How does a binder grip a helical surface where oily side chains sit among polar and charged ones? It has to cover the nonpolar atoms closely without leaving buried polar groups short of partners. Here a nanobody (VHH) faces that problem on a response regulatory domain-containing protein from Acidobacteriota.

Target sequence: MSTRPRRDRPLVLIVDDDLASRELLASYLEPEGYAVVIVSSGTAAIEEARRLLPDLVVTDVLMPGHGGLQTLFVLRNMPETSEIPAIVVSGISPRILDLMPAAAYLVKPVERQKFVETVLNCLNFPSAKKPDRLPH

Starting nanobody: QVQLVESGGGLVRTGGSLRLSCAASGSSTYGYLFKWYRQAPGLQREWIATIADEEILSYASSVEGRFTGSRENEETVYLYLNNLEPEDTAVYYCEVLDFDTFESYWGQGTQVTVSS

Computed backbone of the complex, before any changes:
């Protein structure tokens, strides 16, 4: 029995402080039949993830304050959200992402077909079944 | 390197209260996440609380409603242990996770003993 709500429409939480970016990603997902919730900060992402228990988090790395990596770090260290898979989207080199395991990593600008395929794979083959500790 | 100072343990009667503290010292741009664990003799270490900031707190069901975490500042957290029972007897550990490096550090533990 799953510890998260079972849904007919998978719920994706998009975390990005850039309006154009989050509108683009939402425009890729909504036609595919996903429910999408959008937040623009790490704090809001943590609050909504705890409240909604989404099936997937898609987060940008570079945000003021709690960035995407810090956001995932918090989620991974709370039992109620630690199993939620995450996709990290970044406009910077993948090498900075060596510090944080995630279900997938995508580099901006994100191509529609690659994004949709990545989301589908993460929803069908969740990578967060081990106890989630960030690299230490 | 991050160094930890845990304190506040002791001997208390059933129904009593204690305040544990955990203070991290080090240099961190993004700060620290704190977790509390306990370990009774012969048992596995049990997670009991996470304190990510002043308003982002999570508790194990075994202590929810009786234990309360709080964050004094970026480097110090407290765990208030209320309505203590003999089953709460354990060594209590603080784990500090550095947001800069994603590394964790552990304290030496502080003994809590609850007598009937």
């Amino acid at each position: 029995m799953s510890t998260r709500p079972r849904r007919d429409r998978p719920l994706v939480l998009i975390v990005d402080d850039d309006l154009a970016s989050r509108e683009l990603l939402a425009s890729y997902l909504e036609p595919e039949g996903y429910a999408v919730v959008i937040v623009s900060s790490g704090t809001a992402a943590i609050e909504e993830a705890r409240r909604l228990l989404p099936d997937l988090v898609v987060t940008d790395v570079l945000m003021p304050g709690h960035g995407g990596l810090q956001t995932l770090f918090v989620l991974r260290n709370m039992p109620e959200t630690s199993e939620i898979p995450a996709i990290v989207v970044s406009g910077i080199s993948p090498r900075i992402l060596d510090l944080m395991p995630a279900a997938a990593y995508l580099v901006k600008p994100v191509e529609r077909q690659k994004f949709v395929e990545t989301v589908l794979n993460c929803l069908n083959f969740p990578s967060a079944k081990k106890p989630d500790r960030l690299p230490h | 390197q991050v160094q930890l100072v845990e304190s506040g343990g002791g001997l208390v009667r059933t129904g009593g209260s204690l305040r544990l503290s955990c203070a991290a010292s080090g240099s961190s741009t993004y700060g620290y996440l704190f977790k509390w664990y306990r370990q009774a003799p012969g048992l596995q270490r049990e997670w009991i609380a996470t304190i990510a900031d002043e308003e982002i707190l999570s508790y194990a069901s075994s202590v929810e409603g009786r234990f309360t975490g709080s964050r004094e500042n970026e480097e110090t957290v407290y765990l208030y242990l209320n309505n203590l029972e003999p089953e709460d007897t354990a060594v209590y550990y603080c784990e500090v996770l550095d947001f800069d490096t994603f590394e964790s550090y552990w304290g030496q533990g502080t003994q809590v003993t609850v007598s009937s």

Residues are numbered sequentially along each chain, not by an antibody convention. All structures are models, and every gain, loss or tie in binding is computed rather than measured.

At the start, the binder's CDR1 meets target V74 and N77, its CDR2 lies along I46, R50, V74, N77, M78 and E80, and its CDR3 gathers around F73. Each round mutates the running best, initially the starting nanobody, and is compared with it.

## Round 1

Q: What does F99→Y + S104→F do to the binder?

A: The pair is predicted to be deleterious and is dropped. In CDR3, F99 packs against target Q70, F73 and V74, while S104 only grazes H136. The variant has no reliable pose, so its contacts are unknown. Tyrosine's hydroxyl may lack a partner, or the bulk at 104 may disturb the loop.

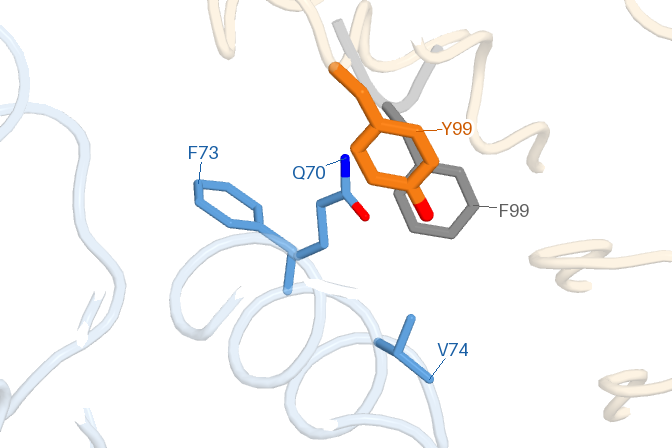
F99→Y beside target Q70, F73 and V74, with the old side chain gray, the new one orange and target residues blue. These views use one predicted model apiece and draw its polar contacts as dashes; the discussion ignores those that don't recur across predictions.

## Round 2

Q: How does the binder fare with L97→G + F102→A?

A: Computed binding goes down, so both original residues stay. These CDR3 side chains both touch target F73, and F102 also reaches the target's L69, L99 and M100. The variant cannot be placed with confidence. Trimming both probably leaves this oily patch poorly covered.

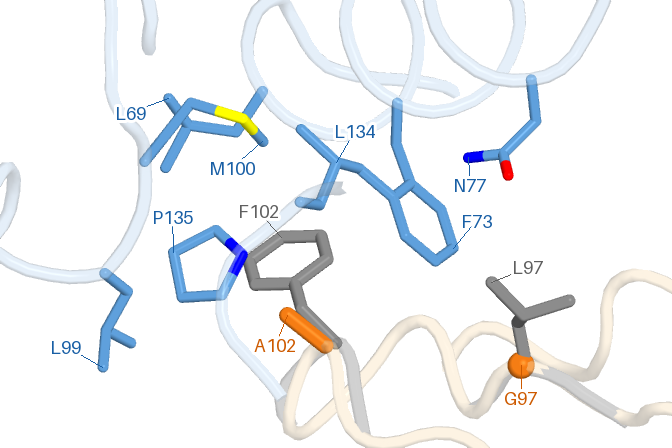
L97→G + F102→A, overlaid on the earlier pose, near target L69, F73, L99 and M100.

## Round 3

Q: What is the effect of Y30→N + F99→L?

A: The predicted effect is positive, and this becomes the running best. In CDR1, Y30 only brushes target Q70, whereas N30 packs against it. Binder L99 keeps the F73 contact, gives up V74 and trades packing on Q70 for a backbone hydrogen bond to it. Binder L33 shifts from V74 to F73. Smaller side chains may let both loops settle around Q70, though neither mutation can be credited alone.

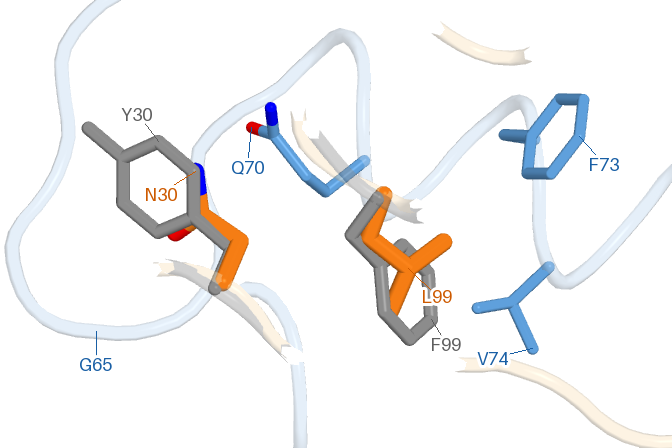
Y30→N + F99→L with target G65, Q70, F73 and V74.

## Round 4

Q: What happens with N30→H + L33→N?

A: The variant is far inferior by the score and is discarded. In the running best, N30 rests on target Q70, and L33, also in CDR1, on F73 and N77. No dependable pose emerges for the variant. A polar amide may be a poor substitute for leucine against an aromatic ring, but the histidine could also contribute.

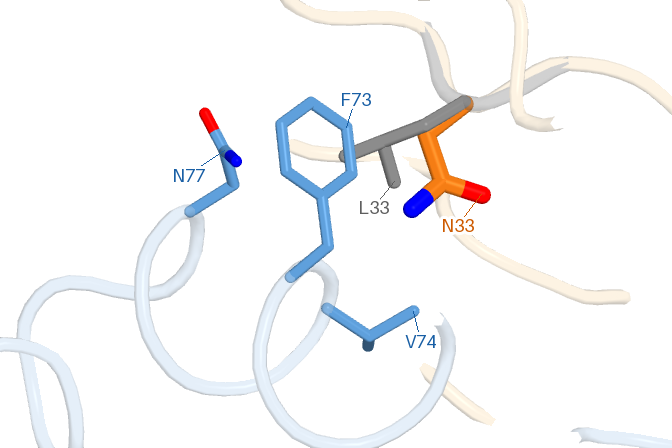
L33→N, overlaid on the earlier pose, with target F73, V74 and N77.

## Round 5

Q: How does I56→A affect the design?

A: It is predicted to be neutral, and the running best keeps I56. This CDR2 isoleucine packs against target I46 and M78, while alanine retains only M78. Meanwhile, the binder's E55 backbone and S58 gain hydrogen bonds to target R50, and L33 moves from F73 back to V74. The new polar contacts may offset the lost packing.

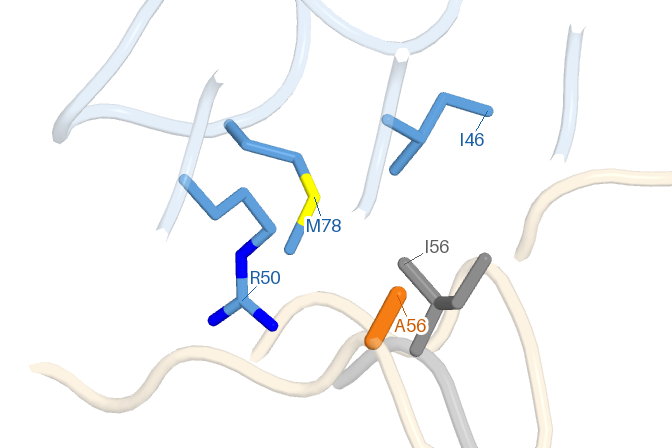
I56→A with target I46, R50 and M78.

## Round 6

Q: What comes of L97→I + F102→I?

A: The pair is computed to be strongly unfavorable and is set aside. Binder L97 lies on target F73, and F102 spans the target's L69, Q70, F73 and L99. The variant's placement is uncertain. Both positions remain hydrophobic, so shape is the likelier issue: isoleucine branches next to the backbone and cannot mimic a flat ring.

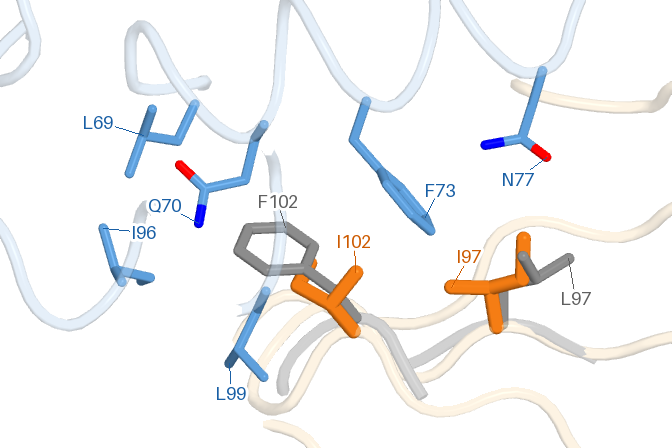
L97→I + F102→I, overlaid on the earlier pose, near target L69, Q70, F73 and L99.

## Round 7

Q: What does L97→F do on its own?

A: Computed binding falls sharply, and L97 stays. Leucine packs against target F73, but with phenylalanine the model settles on no trustworthy pose. Here the loss belongs to one position. The space beside F73 may suit leucine too closely to admit a larger, rigid ring.

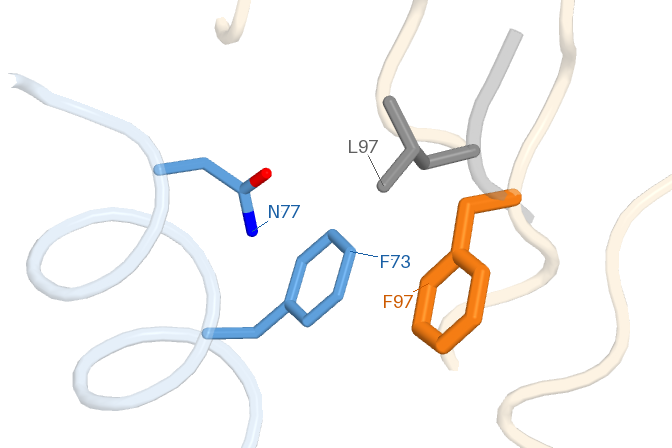
L97→F with target F73 and N77.

## Round 8

Q: How does N30→D + L99→F compare with the running best?

A: It is inferior by the score, so neither mutation is kept. Binder N30 and L99 both engage target Q70, and L99 also touches F73. The variant yields no firm pose. A negative charge near Q70 could be costly, and the returning ring could disrupt the backbone hydrogen bond from position 99.

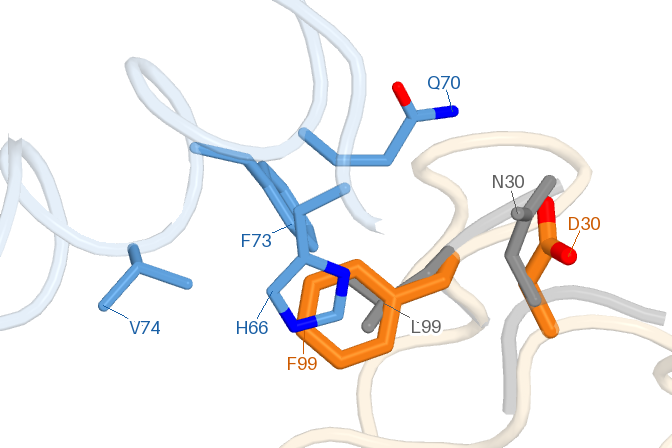
N30→D + L99→F with target H66, Q70, F73 and V74.

## Round 9

Q: What follows from L57→I + D98→S?

A: The pair is predicted to be beneficial, and both mutations enter the running best. Position 57 in CDR2 makes the same backbone hydrogen bond to target R50 with either side chain. In CDR3, D98 has no stable contact and S98 just skims F73, while F102 loses touch with target L99. These contacts do not explain the gain. Removing a charge near the oily patch is one possibility.

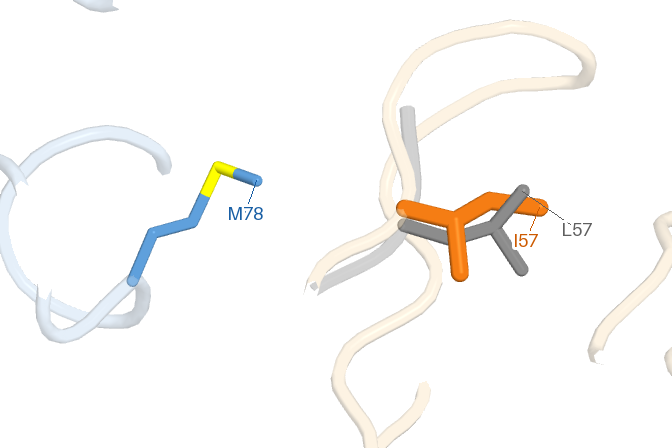
L57→I with target M78.

## Round 10

Q: How does the design respond to N30→R + I56→T?

A: The predicted effect is strongly negative, and the pair is dropped. Binder N30 packs against target Q70, and I56 against I46, R50 and M78. The variant's binding mode is unresolved. Since alanine is tolerated at 56, lost bulk there seems an insufficient explanation. The long, charged arginine or threonine's hydroxyl may be responsible.

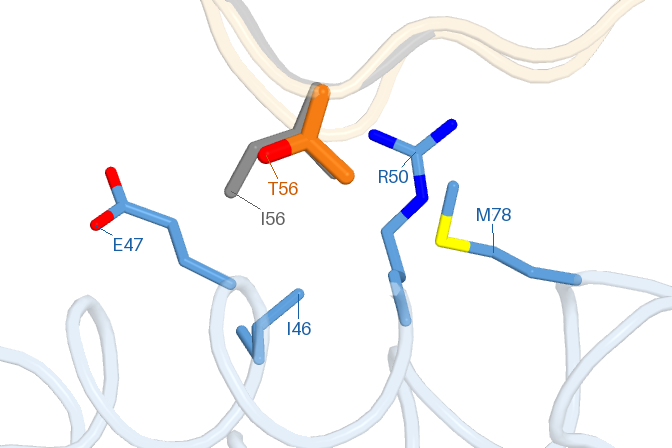
I56→T, overlaid on the earlier pose, with target I46, E47, R50 and M78.

## Round 11

Q: What is the outcome of K35→T + L99→W?

A: Computed binding drops steeply, leaving the running best unchanged. K35 in CDR1 packs against target N77 and hydrogen-bonds to it, while binder L99 engages Q70 and F73. No credible pose is found for the variant. Threonine is probably too short to reach N77, and tryptophan may crowd the helix.

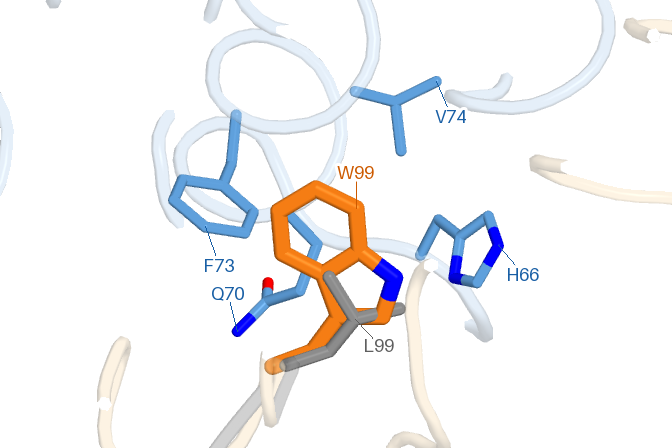
L99→W, overlaid on the earlier pose, with target H66, Q70, F73 and V74.

## Round 12

Q: What does L97→V + L99→F bring?

A: The combination is predicted to be strongly deleterious and is not kept. V97 still touches target F73, and F99 packs against Q70, F73 and V74, but the backbone hydrogen bond to Q70 disappears. Binder L33 and A52 gain packing on V74, while N30 and F102 lose Q70 and I56 loses R50. The extra packing seems not to repay the looser hold on Q70, although valine's shorter reach may also matter.

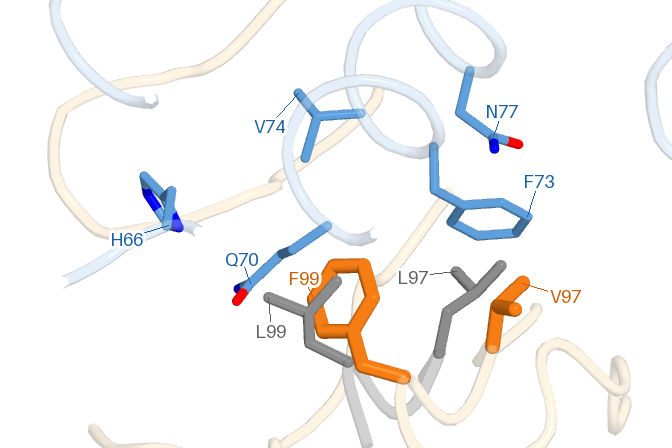
L97→V + L99→F with target H66, Q70, F73, V74 and N77.

## Round 13

Q: Where does N30→K + F102→V leave the design?

A: It comes out far inferior by the score, so N30 and F102 remain. Both touch target Q70, and F102 also covers L69, F73 and M100. The variant's position on the target is unclear. Valine probably cannot span that patch, and lysine adds a charge that may be unwelcome near Q70.

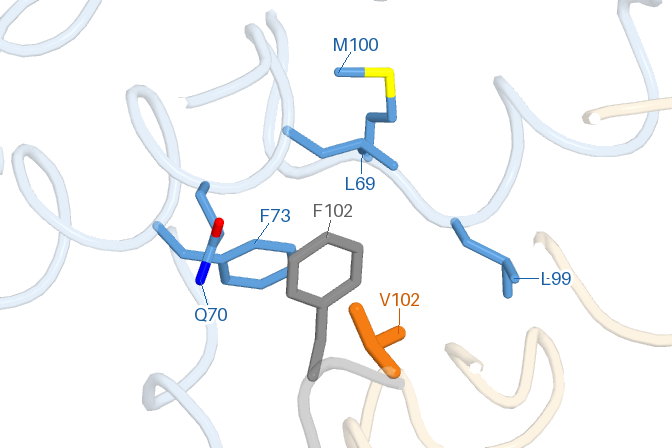
F102→V with target L69, Q70, F73, L99 and M100.

## Round 14

Q: What results from S58→T + F102→I?

A: This is computed to be highly unfavorable, and neither mutation carries forward. S58 in CDR2 hydrogen-bonds to target R50 and E80, while F102 covers L69, Q70, F73 and M100. The variant cannot be confidently positioned. Threonine's methyl could misdirect the hydroxyl. Every variant lacking the ring at 102 also does worse, though always with a second mutation present.

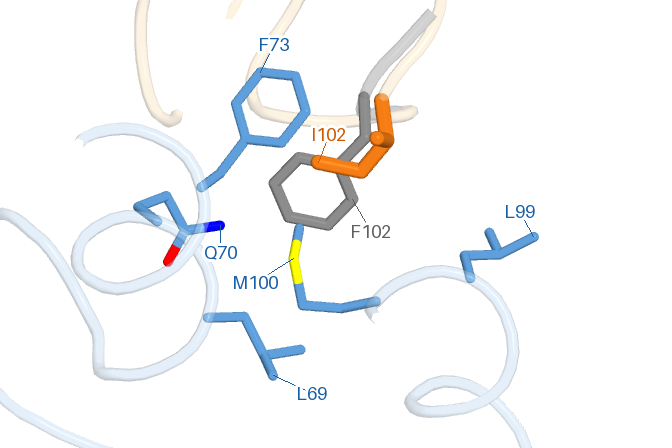
F102→I, overlaid on the earlier pose, with target L69, Q70, F73, L99 and M100.

## Round 15

Q: What does A52→Y do on its own?

A: Computed binding goes up by a wide margin, and Y52 joins the running best. Alanine at this CDR2 position hardly reaches target V74. Tyrosine packs against T43, I46, H66 and V74 and hydrogen-bonds to T43 and H66. Elsewhere in the binder, N30 gains a backbone hydrogen bond to H66, I56 picks up E47, and L33 swaps F73 for V74. The ring appears to fill vacant space while its hydroxyl finds polar partners.

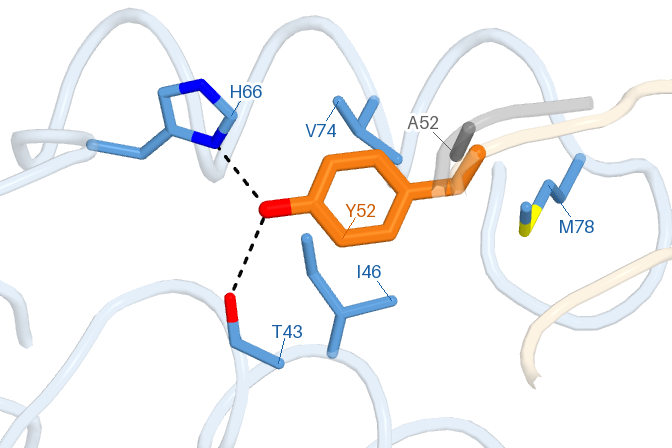
A52→Y with target T43, I46, H66, V74 and M78.

## Round 16

Q: How does the binder fare with Y52→G + L97→R?

A: The predicted effect is heavily negative, and the pair is discarded. Glycine removes the side chain that engages target T43, I46, H66 and V74, and arginine puts a charge where leucine meets F73. With no reliable pose for the variant, either or both could account for the loss.

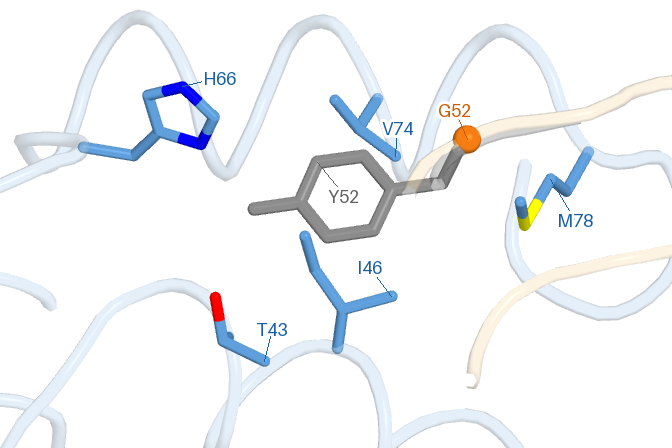
Y52→G, overlaid on the earlier pose, with target T43, I46, H66, V74 and M78.

## What this target wants

The best design overall comes from round 15 and carries Y30→N + A52→Y + L57→I + D98→S + F99→L. Its predicted binding is far better than the starting nanobody's, and its interface is modelled with confidence.

Final nanobody: QVQLVESGGGLVRTGGSLRLSCAASGSSTNGYLFKWYRQAPGLQREWIATIYDEEIISYASSVEGRFTGSRENEETVYLYLNNLEPEDTAVYYCEVLSLDTFESYWGQGTQVTVSS

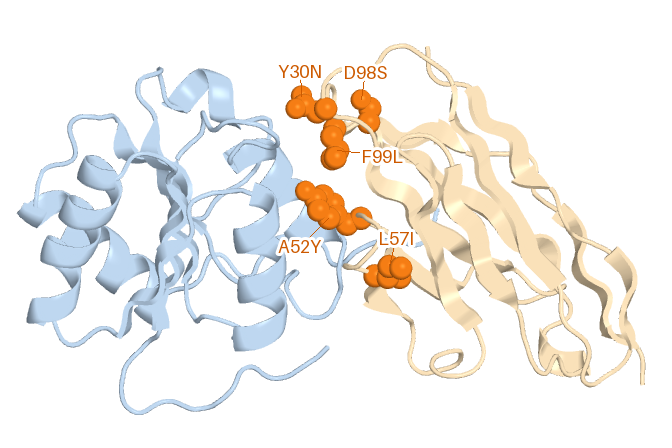
The final complex, with the target pale blue, the binder pale orange and side chains that differ from the start as orange spheres.

The predictions favor tyrosine at binder position 52, where one side chain can pack on target I46 and V74 and hydrogen-bond to T43 and H66. Around target F73 they favor fitted hydrophobic shapes: leucine at 97 and, on the evidence of paired mutations only, leucine at 99 and phenylalanine at 102. Near Q70, the small, neutral N30 is preferred, also on paired evidence.

The modelled interface further rests on binder L33, K35 and T50 at target N77, framework W47 at P79, the backbone of I57 at R50, and S58 at E80. I57 and S98 are favored as a pair, while position 56 accepts isoleucine or alanine.

The clearest thing to avoid is phenylalanine at 97. The paired results also counsel against other replacements there, small or branched residues at 102, aromatics at 99, charge at 30, and giving up L33, K35 or Y52.